An antibody Fv against holo-[acyl-carrier-protein] synthase

An arginine on a helix of the target, reached by both antibody chains at once, was the most distinctive residue of this site. The target was holo-[acyl-carrier-protein] synthase from Chloroflexota, possibly a single domain of it. Every structure here was predicted, and every outcome was computed from those structures rather than measured.

Target sequence: MKIASGVDLVEIERFESALSRHGNRLLERVFTTAELEEAGNHPASLAARFAAKEAVAKALGTGIGPVSWREIEIRRGSARQPLLSLHGAAAQLSADLGLVHWSISLSHSQETAVAVAFAVGD

Starting heavy and light variable domains: VH: EVQLQQSGPELVKPGASVKMSCKASGYKLKKYFLHWVKQKPGQGLEWIGFIFAAVNWIKYNEKFKGKATLTSDKSSSTAYMELSSLTSKDSAVYYCARLPNEDSEFDYWGQGTTLTVSS VL: DVLMTQTPLSLPVSLGDQASISCRSSQSFLKDEFDTFIEWYLQKPGQSPKLLIYKISERASGVPDRFSGSGSGTDFTLKISRVEAEDLGVYYCFQSYKLPLTFGGGTKLEIK

Numbering runs sequentially along each chain, without an antibody numbering scheme. Binder residues are marked heavy or light, and all others belong to the target.

The arginine was Arg21. In the starting model it formed a salt bridge with light Glu39, hydrogen-bonded to light Ser96 and the backbone of heavy Pro100, and lay against heavy Leu99 and light Phe37. On one side of it, the light chain covered Glu13 to Ala18, with light Phe34 in a largely hydrophobic patch. On the other, acidic residues of heavy CDR3 faced Arg25 and Arg29. Each design was compared with the parent sequence, meaning the best one so far.

Design 1. Light serine 96, in CDR3, was changed to glycine, and the modelled interface improved. The serine had rested against Arg21 and hydrogen-bonded to it, whereas glycine kept only the backbone hydrogen bond to Ser17. Meanwhile, heavy Pro100 came into contact with Arg21, and heavy Glu102 gained a salt bridge with Arg25. Removing the side chain may have let the crowded surroundings of Arg21 settle more comfortably. This became the parent sequence.

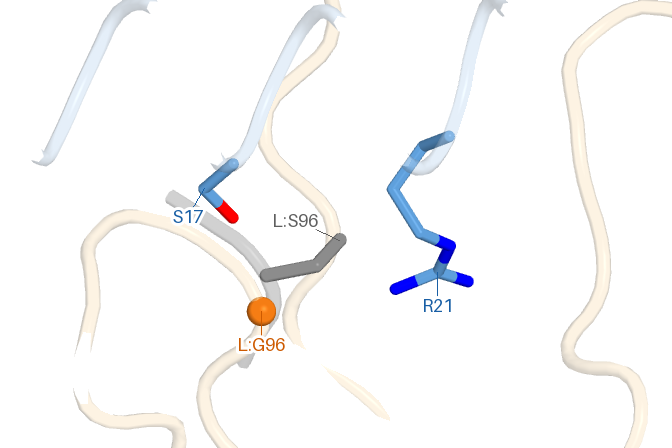
Light serine 96 to glycine beside target Ser17 and Arg21, with the old side chain in gray, the new in orange and target residues in blue. Only one of the repeated predictions is pictured each time, with dashes for its possible hydrogen bonds; the description keeps to bonds found in a majority of the models.

Design 2. Heavy phenylalanine 50 to lysine, together with heavy glutamate 102 to tryptophan, was computed to be highly unfavorable. No reliable binding arrangement was predicted, so the new contacts could not be read. In the parent, heavy Phe50 had rested on Ser20, and heavy Glu102 had hydrogen-bonded to His22 and paired with Arg25 and Arg29. A charge replacing a packing ring, or a bulky ring replacing an acid, could each have been responsible. Neither swap was kept.

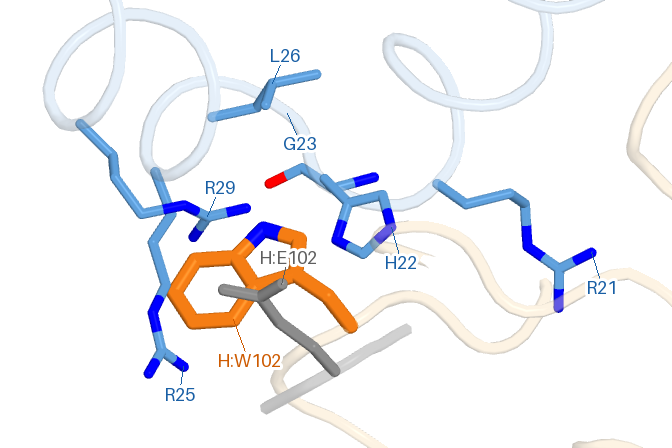
Heavy glutamate 102 to tryptophan, laid onto the parent's pose, near target His22, Arg25 and Arg29.

Design 3. With heavy phenylalanine 50 to isoleucine and light phenylalanine 34 to tyrosine, the modelled interface deteriorated severely. Again the Fv could not be placed with confidence. Light Phe34, in CDR1, had nestled among Arg14, Phe15, Ala18, Leu26 and the target's Phe50, where an added hydroxyl might have found neither room nor a partner. Isoleucine kept heavy position 50 hydrophobic but replaced a flat ring with a branched chain. The two effects could not be separated, and the parent stayed.

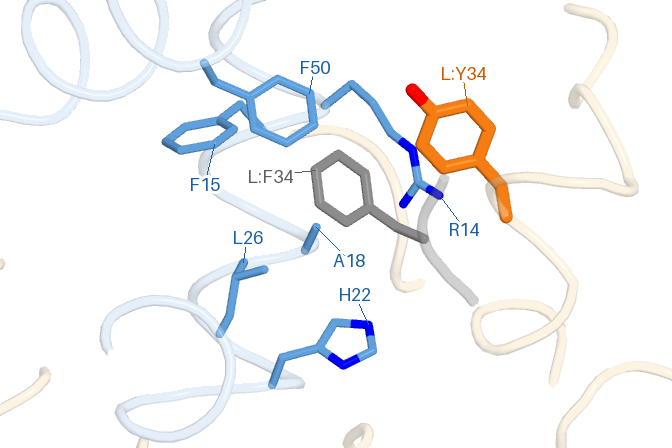
Light phenylalanine 34 to tyrosine, laid onto the parent's pose, among target Arg14, Phe15, Ala18, Leu26 and Phe50.

Design 4. Swapping heavy asparagine 101 to serine left the modelled interface essentially unchanged. Both small polar residues lay against Arg21, although neighboring heavy Pro100 lost its packing there. The amide apparently offered nothing that serine could not replace. The swap was not carried forward.

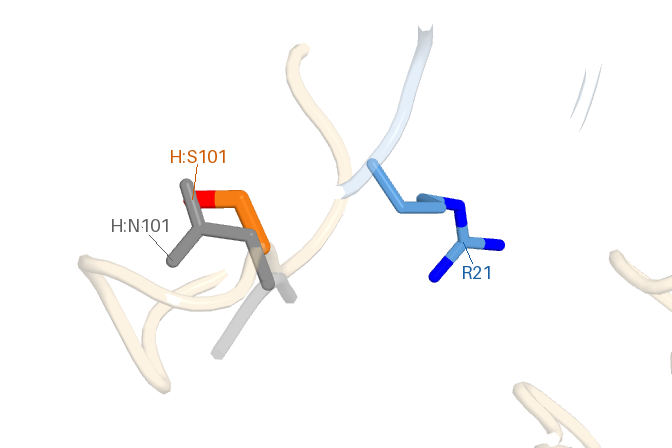
Heavy asparagine 101 to serine next to target Arg21.

Design 5. Heavy proline 100 to arginine was combined with light aspartate 35 to isoleucine, and the modelled interface deteriorated. The new arginine preserved the backbone hydrogen bond to Arg21 but not the proline's packing. The isoleucine still touched His22, but lacked the backbone hydrogen bond that light Asp35 had made to Arg14. Heavy Glu102 also lost its salt bridge with Arg25, while heavy Asp103 gained a hydrogen bond to the Asn24 backbone. Both swaps were dropped.

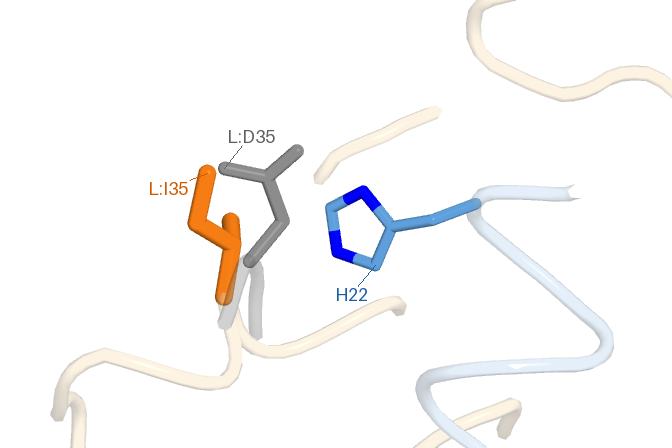
Light aspartate 35 to isoleucine beside target His22.

Design 6. Light aspartate 35 to isoleucine, on its own, was computed to be strongly unfavorable. Contact with His22 again survived while the bond to Arg14 disappeared. Heavy Glu102 gained a backbone hydrogen bond with Arg21 but came away from Arg25, and heavy Pro100 stopped packing against Arg21. The aspartate may have shaped its loop, and its charge probably suited this arginine-rich surface better than a hydrocarbon did. The contacts did not explain why design 5 suffered less. The parent was retained.

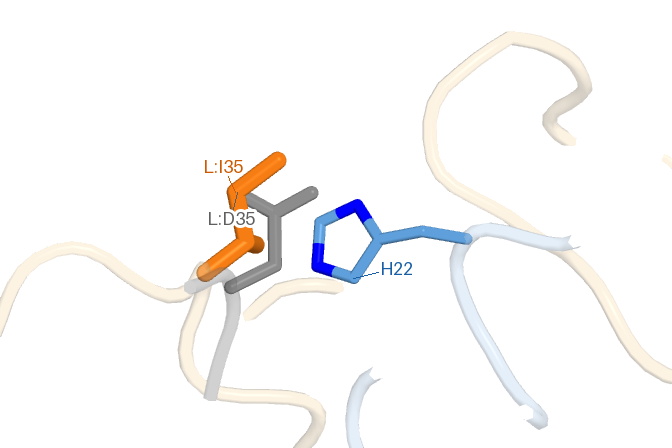
Light aspartate 35 to isoleucine as a single swap, with target His22.

Design 7. Heavy asparagine 101 to lysine and light leucine 101 to tyrosine were computed to be roughly neutral together. Light Leu101 had only grazed Ser17, but the tyrosine packed against it and hydrogen-bonded to Ser17 and Ser20. The lysine hardly reached Arg21, and heavy Leu99 and heavy Pro100 lost their packing on that residue. Gains at the serines may have been offset by a looser fit around the arginine. Neither swap was adopted.

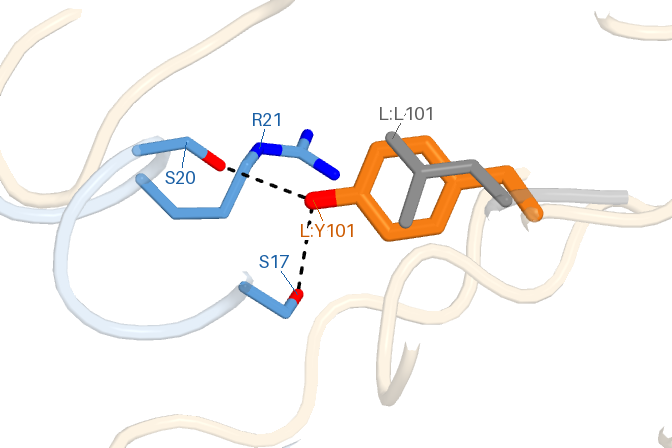
Light leucine 101 to tyrosine near target Ser17, Ser20 and Arg21.

Design 8. The modelled interface deteriorated sharply after heavy phenylalanine 50 to arginine and light tyrosine 97 to phenylalanine. No dependable placement emerged. In the parent, light Tyr97 had lain against Arg14 and hydrogen-bonded to it through the backbone. Lysine, isoleucine and arginine at heavy position 50 had now all accompanied the same collapse. That suggested a need for the ring beside Ser20, although a second swap was always present. The parent stood.

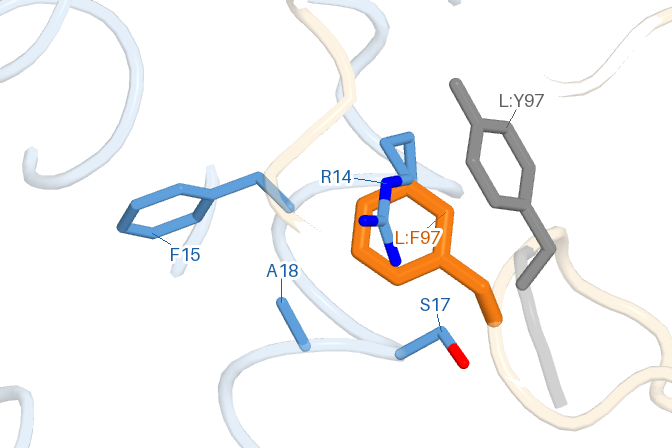
Light tyrosine 97 to phenylalanine, laid onto the parent's pose, near target Arg14, Phe15, Ser17 and Ala18.

Design 9. Heavy tryptophan 57 to leucine, paired with light leucine 101 to glutamine, was computed to be favorable. The tryptophan, in CDR2, had spanned Glu16, Leu19 and Pro43, while the smaller leucine touched only Pro43. The glutamine hydrogen-bonded to Ser17 and Ser20, a natural match between an amide and hydroxyl-bearing residues. Light Phe34 also reached His22, though heavy Glu102 lost its salt bridge with Arg25. Since tyrosine had bonded to the same serines in design 7 without a net gain, those bonds could not simply be given the credit. Both swaps entered the parent sequence.

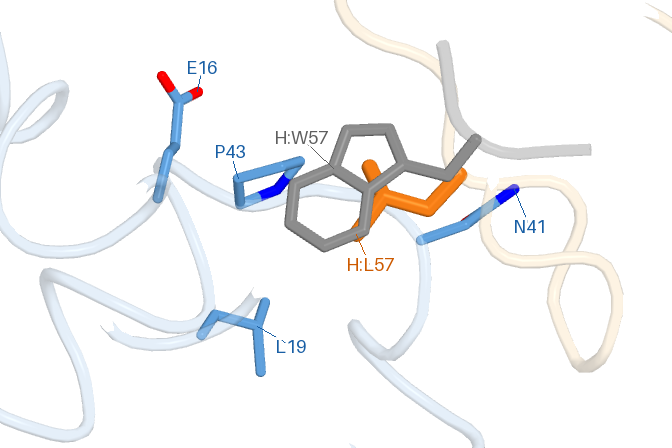
Heavy tryptophan 57 to leucine near target Glu16, Leu19, Asn41 and Pro43.

Design 10. When light tyrosine 97 to phenylalanine was tried alone, the modelled interface deteriorated. The Fv shifted on the target, and the ring left Arg14 for Arg21. Heavy Leu99 and heavy Pro100 lost contacts with Arg21, while heavy Val55 moved against Leu27 and Leu46. The tyrosine's hydroxyl seemed to help maintain the original arrangement, but the contacts did not show how, as its hydrogen bond had come from the backbone. Tyrosine was kept.

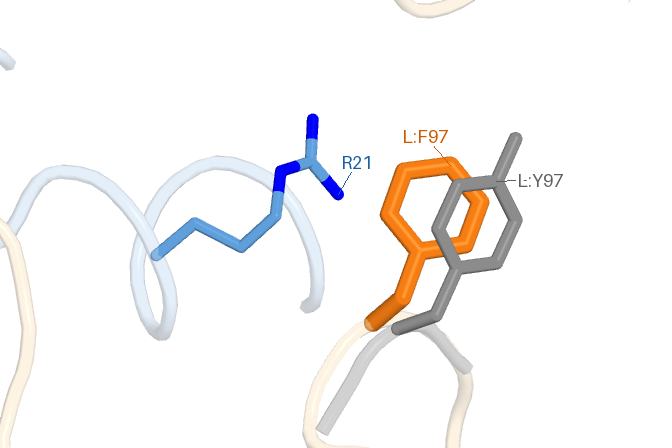
Light tyrosine 97 to phenylalanine beside target Arg21, with the parent laid onto the new pose.

Design 11. Heavy glutamate 102 to glutamine and heavy aspartate 103 to proline made little difference to the modelled interface. The salt bridges with Arg29 and Arg25 vanished. The glutamine only brushed His22 and Arg25, and the proline made no lasting contact. Heavy Asn101 partly filled in, resting against His22 and hydrogen-bonding to its backbone. The salt bridges thus appeared dispensable, perhaps because water competes well for such charged groups. The parent was left as it was.

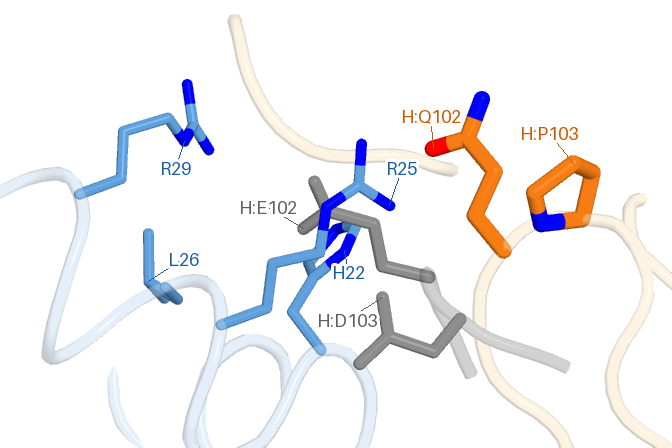
Heavy glutamate 102 to glutamine and heavy aspartate 103 to proline, facing target His22, Arg25, Leu26 and Arg29.

Design 12. Light phenylalanine 34 to tryptophan with light leucine 99 to asparagine was computed to be very unfavorable. The Fv moved, and neither new residue stayed in touch with the target. Light Phe34 had filled the patch around Phe15 and Leu26. Light Leu99 had lain along Glu13, Glu16 and Ser17, with a backbone hydrogen bond to Glu13. Tryptophan may have been too large for the first site, or asparagine too polar for the second. Both were discarded.

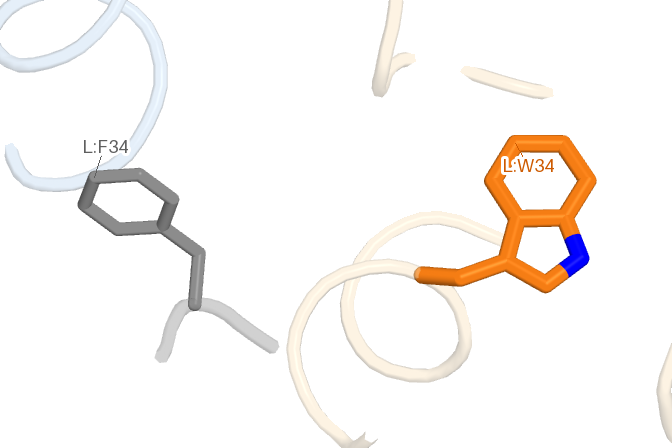
Light phenylalanine 34 to tryptophan, with the parent laid onto the new pose and no target residue near enough to draw.

Design 13. After heavy phenylalanine 33 to asparagine and heavy valine 55 to leucine, the modelled interface was about the same. The CDR1 ring had covered Leu19, Ser20 and Gly23, whereas asparagine hydrogen-bonded to the backbone of Leu19 and Ser20. The valine had touched Gly40 and Asn41, and the longer leucine reached Leu27, Asn41 and Leu46. On the light chain, Phe34 and Asp35 lost contacts with the target's His22. One set of interactions seemed to have been traded for another of similar worth, and the parent remained.

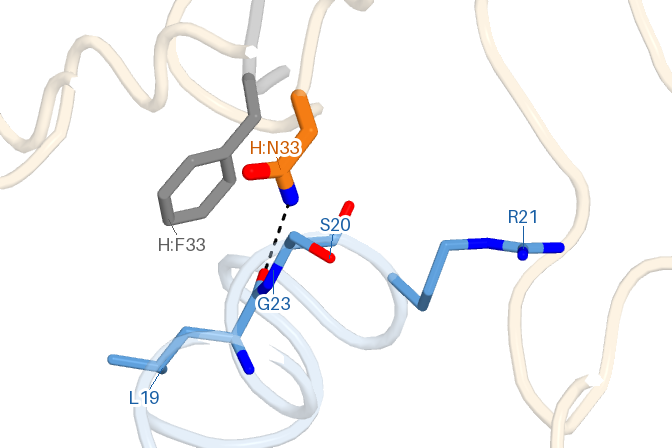
Heavy phenylalanine 33 to asparagine near target Leu19, Ser20, Arg21 and Gly23.

Design 14. Heavy valine 55 to asparagine and light glycine 96 to alanine together improved the modelled interface. The asparagine left Gly40 but stayed against Asn41 and added a backbone hydrogen bond to it, plausibly suiting this polar loop. The alanine kept the backbone bond to Ser17 and restored packing on Arg21, without the hydroxyl of the original serine. Light Lys98 lost some packing on Glu11 and Glu13. Either swap, or both, could have supplied the gain, and both passed into the parent sequence.

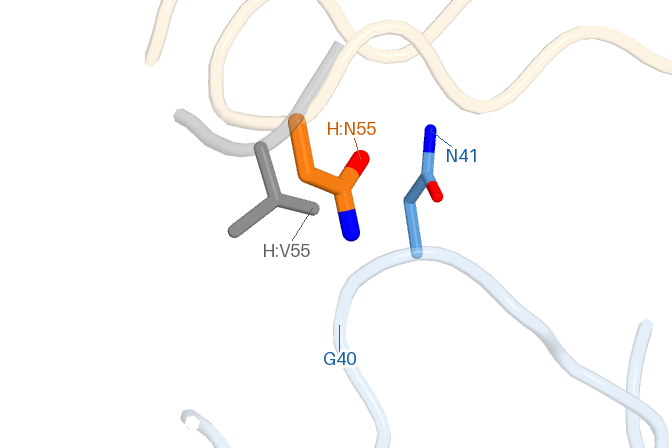
Heavy valine 55 to asparagine beside target Gly40 and Asn41.

Design 15. Heavy asparagine 56 to glycine was computed to be about neutral. Both residues made only glancing contact with Asn41, so the side chain probably contributed little at this edge of the site. The swap was not retained.

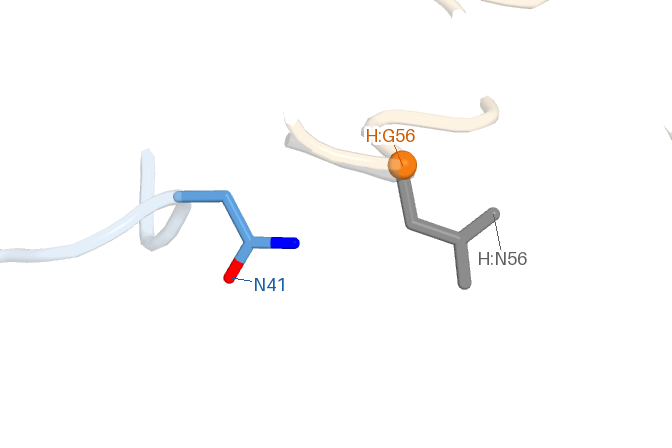
Heavy asparagine 56 to glycine near target Asn41.

The best sequence overall was design 14, with a confidently predicted interface that was computed to be far more favorable than the starting one. Its changes were heavy valine 55 to asparagine, heavy tryptophan 57 to leucine, light serine 96 to alanine and light leucine 101 to glutamine.

Final sequence: VH: EVQLQQSGPELVKPGASVKMSCKASGYKLKKYFLHWVKQKPGQGLEWIGFIFAANNLIKYNEKFKGKATLTSDKSSSTAYMELSSLTSKDSAVYYCARLPNEDSEFDYWGQGTTLTVSS VL: DVLMTQTPLSLPVSLGDQASISCRSSQSFLKDEFDTFIEWYLQKPGQSPKLLIYKISERASGVPDRFSGSGSGTDFTLKISRVEAEDLGVYYCFQAYKLPQTFGGGTKLEIK

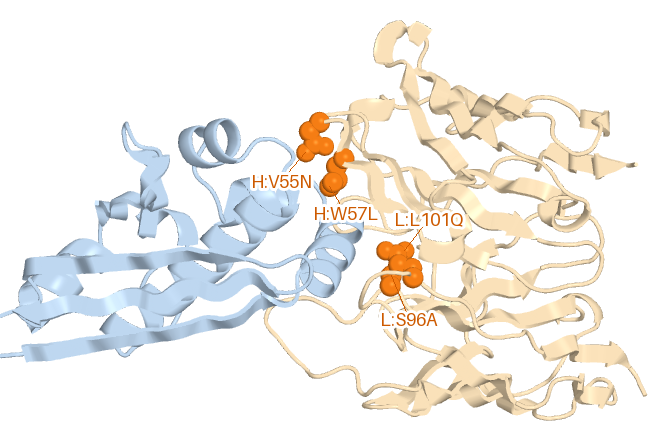
The final complex, with the target in pale blue, the binder in pale orange and the side chains that differ from the start as orange spheres.

The predictions favored a binder that closely surrounded the helix from Glu13 to His22. Arg21 was best accommodated with a very small residue without a hydroxyl, glycine or alanine, at light position 96. Light Glu39 supplied its countercharge and heavy CDR3 enclosed it. The favored models also kept light Phe34 in the hydrophobic patch, heavy Phe50 on Ser20 and light Leu99 along Glu13 to Ser17, although these were only tested in paired swaps. Single swaps gave firmer support for aspartate at light 35 and tyrosine at light 97, both beside Arg14.

Amides at light 101, facing Ser17 and Ser20, and at heavy 55, facing Asn41, each belonged to a favorable pair, as did leucine at heavy 57 against Pro43. Heavy positions 33, 56 and 101 tolerated the replacements tried, and the salt bridges to Arg25 and Arg29 appeared optional. The predictions argued against enlarging light Phe34, replacing heavy Phe50, making light position 35 hydrophobic or removing the hydroxyl of light Tyr97.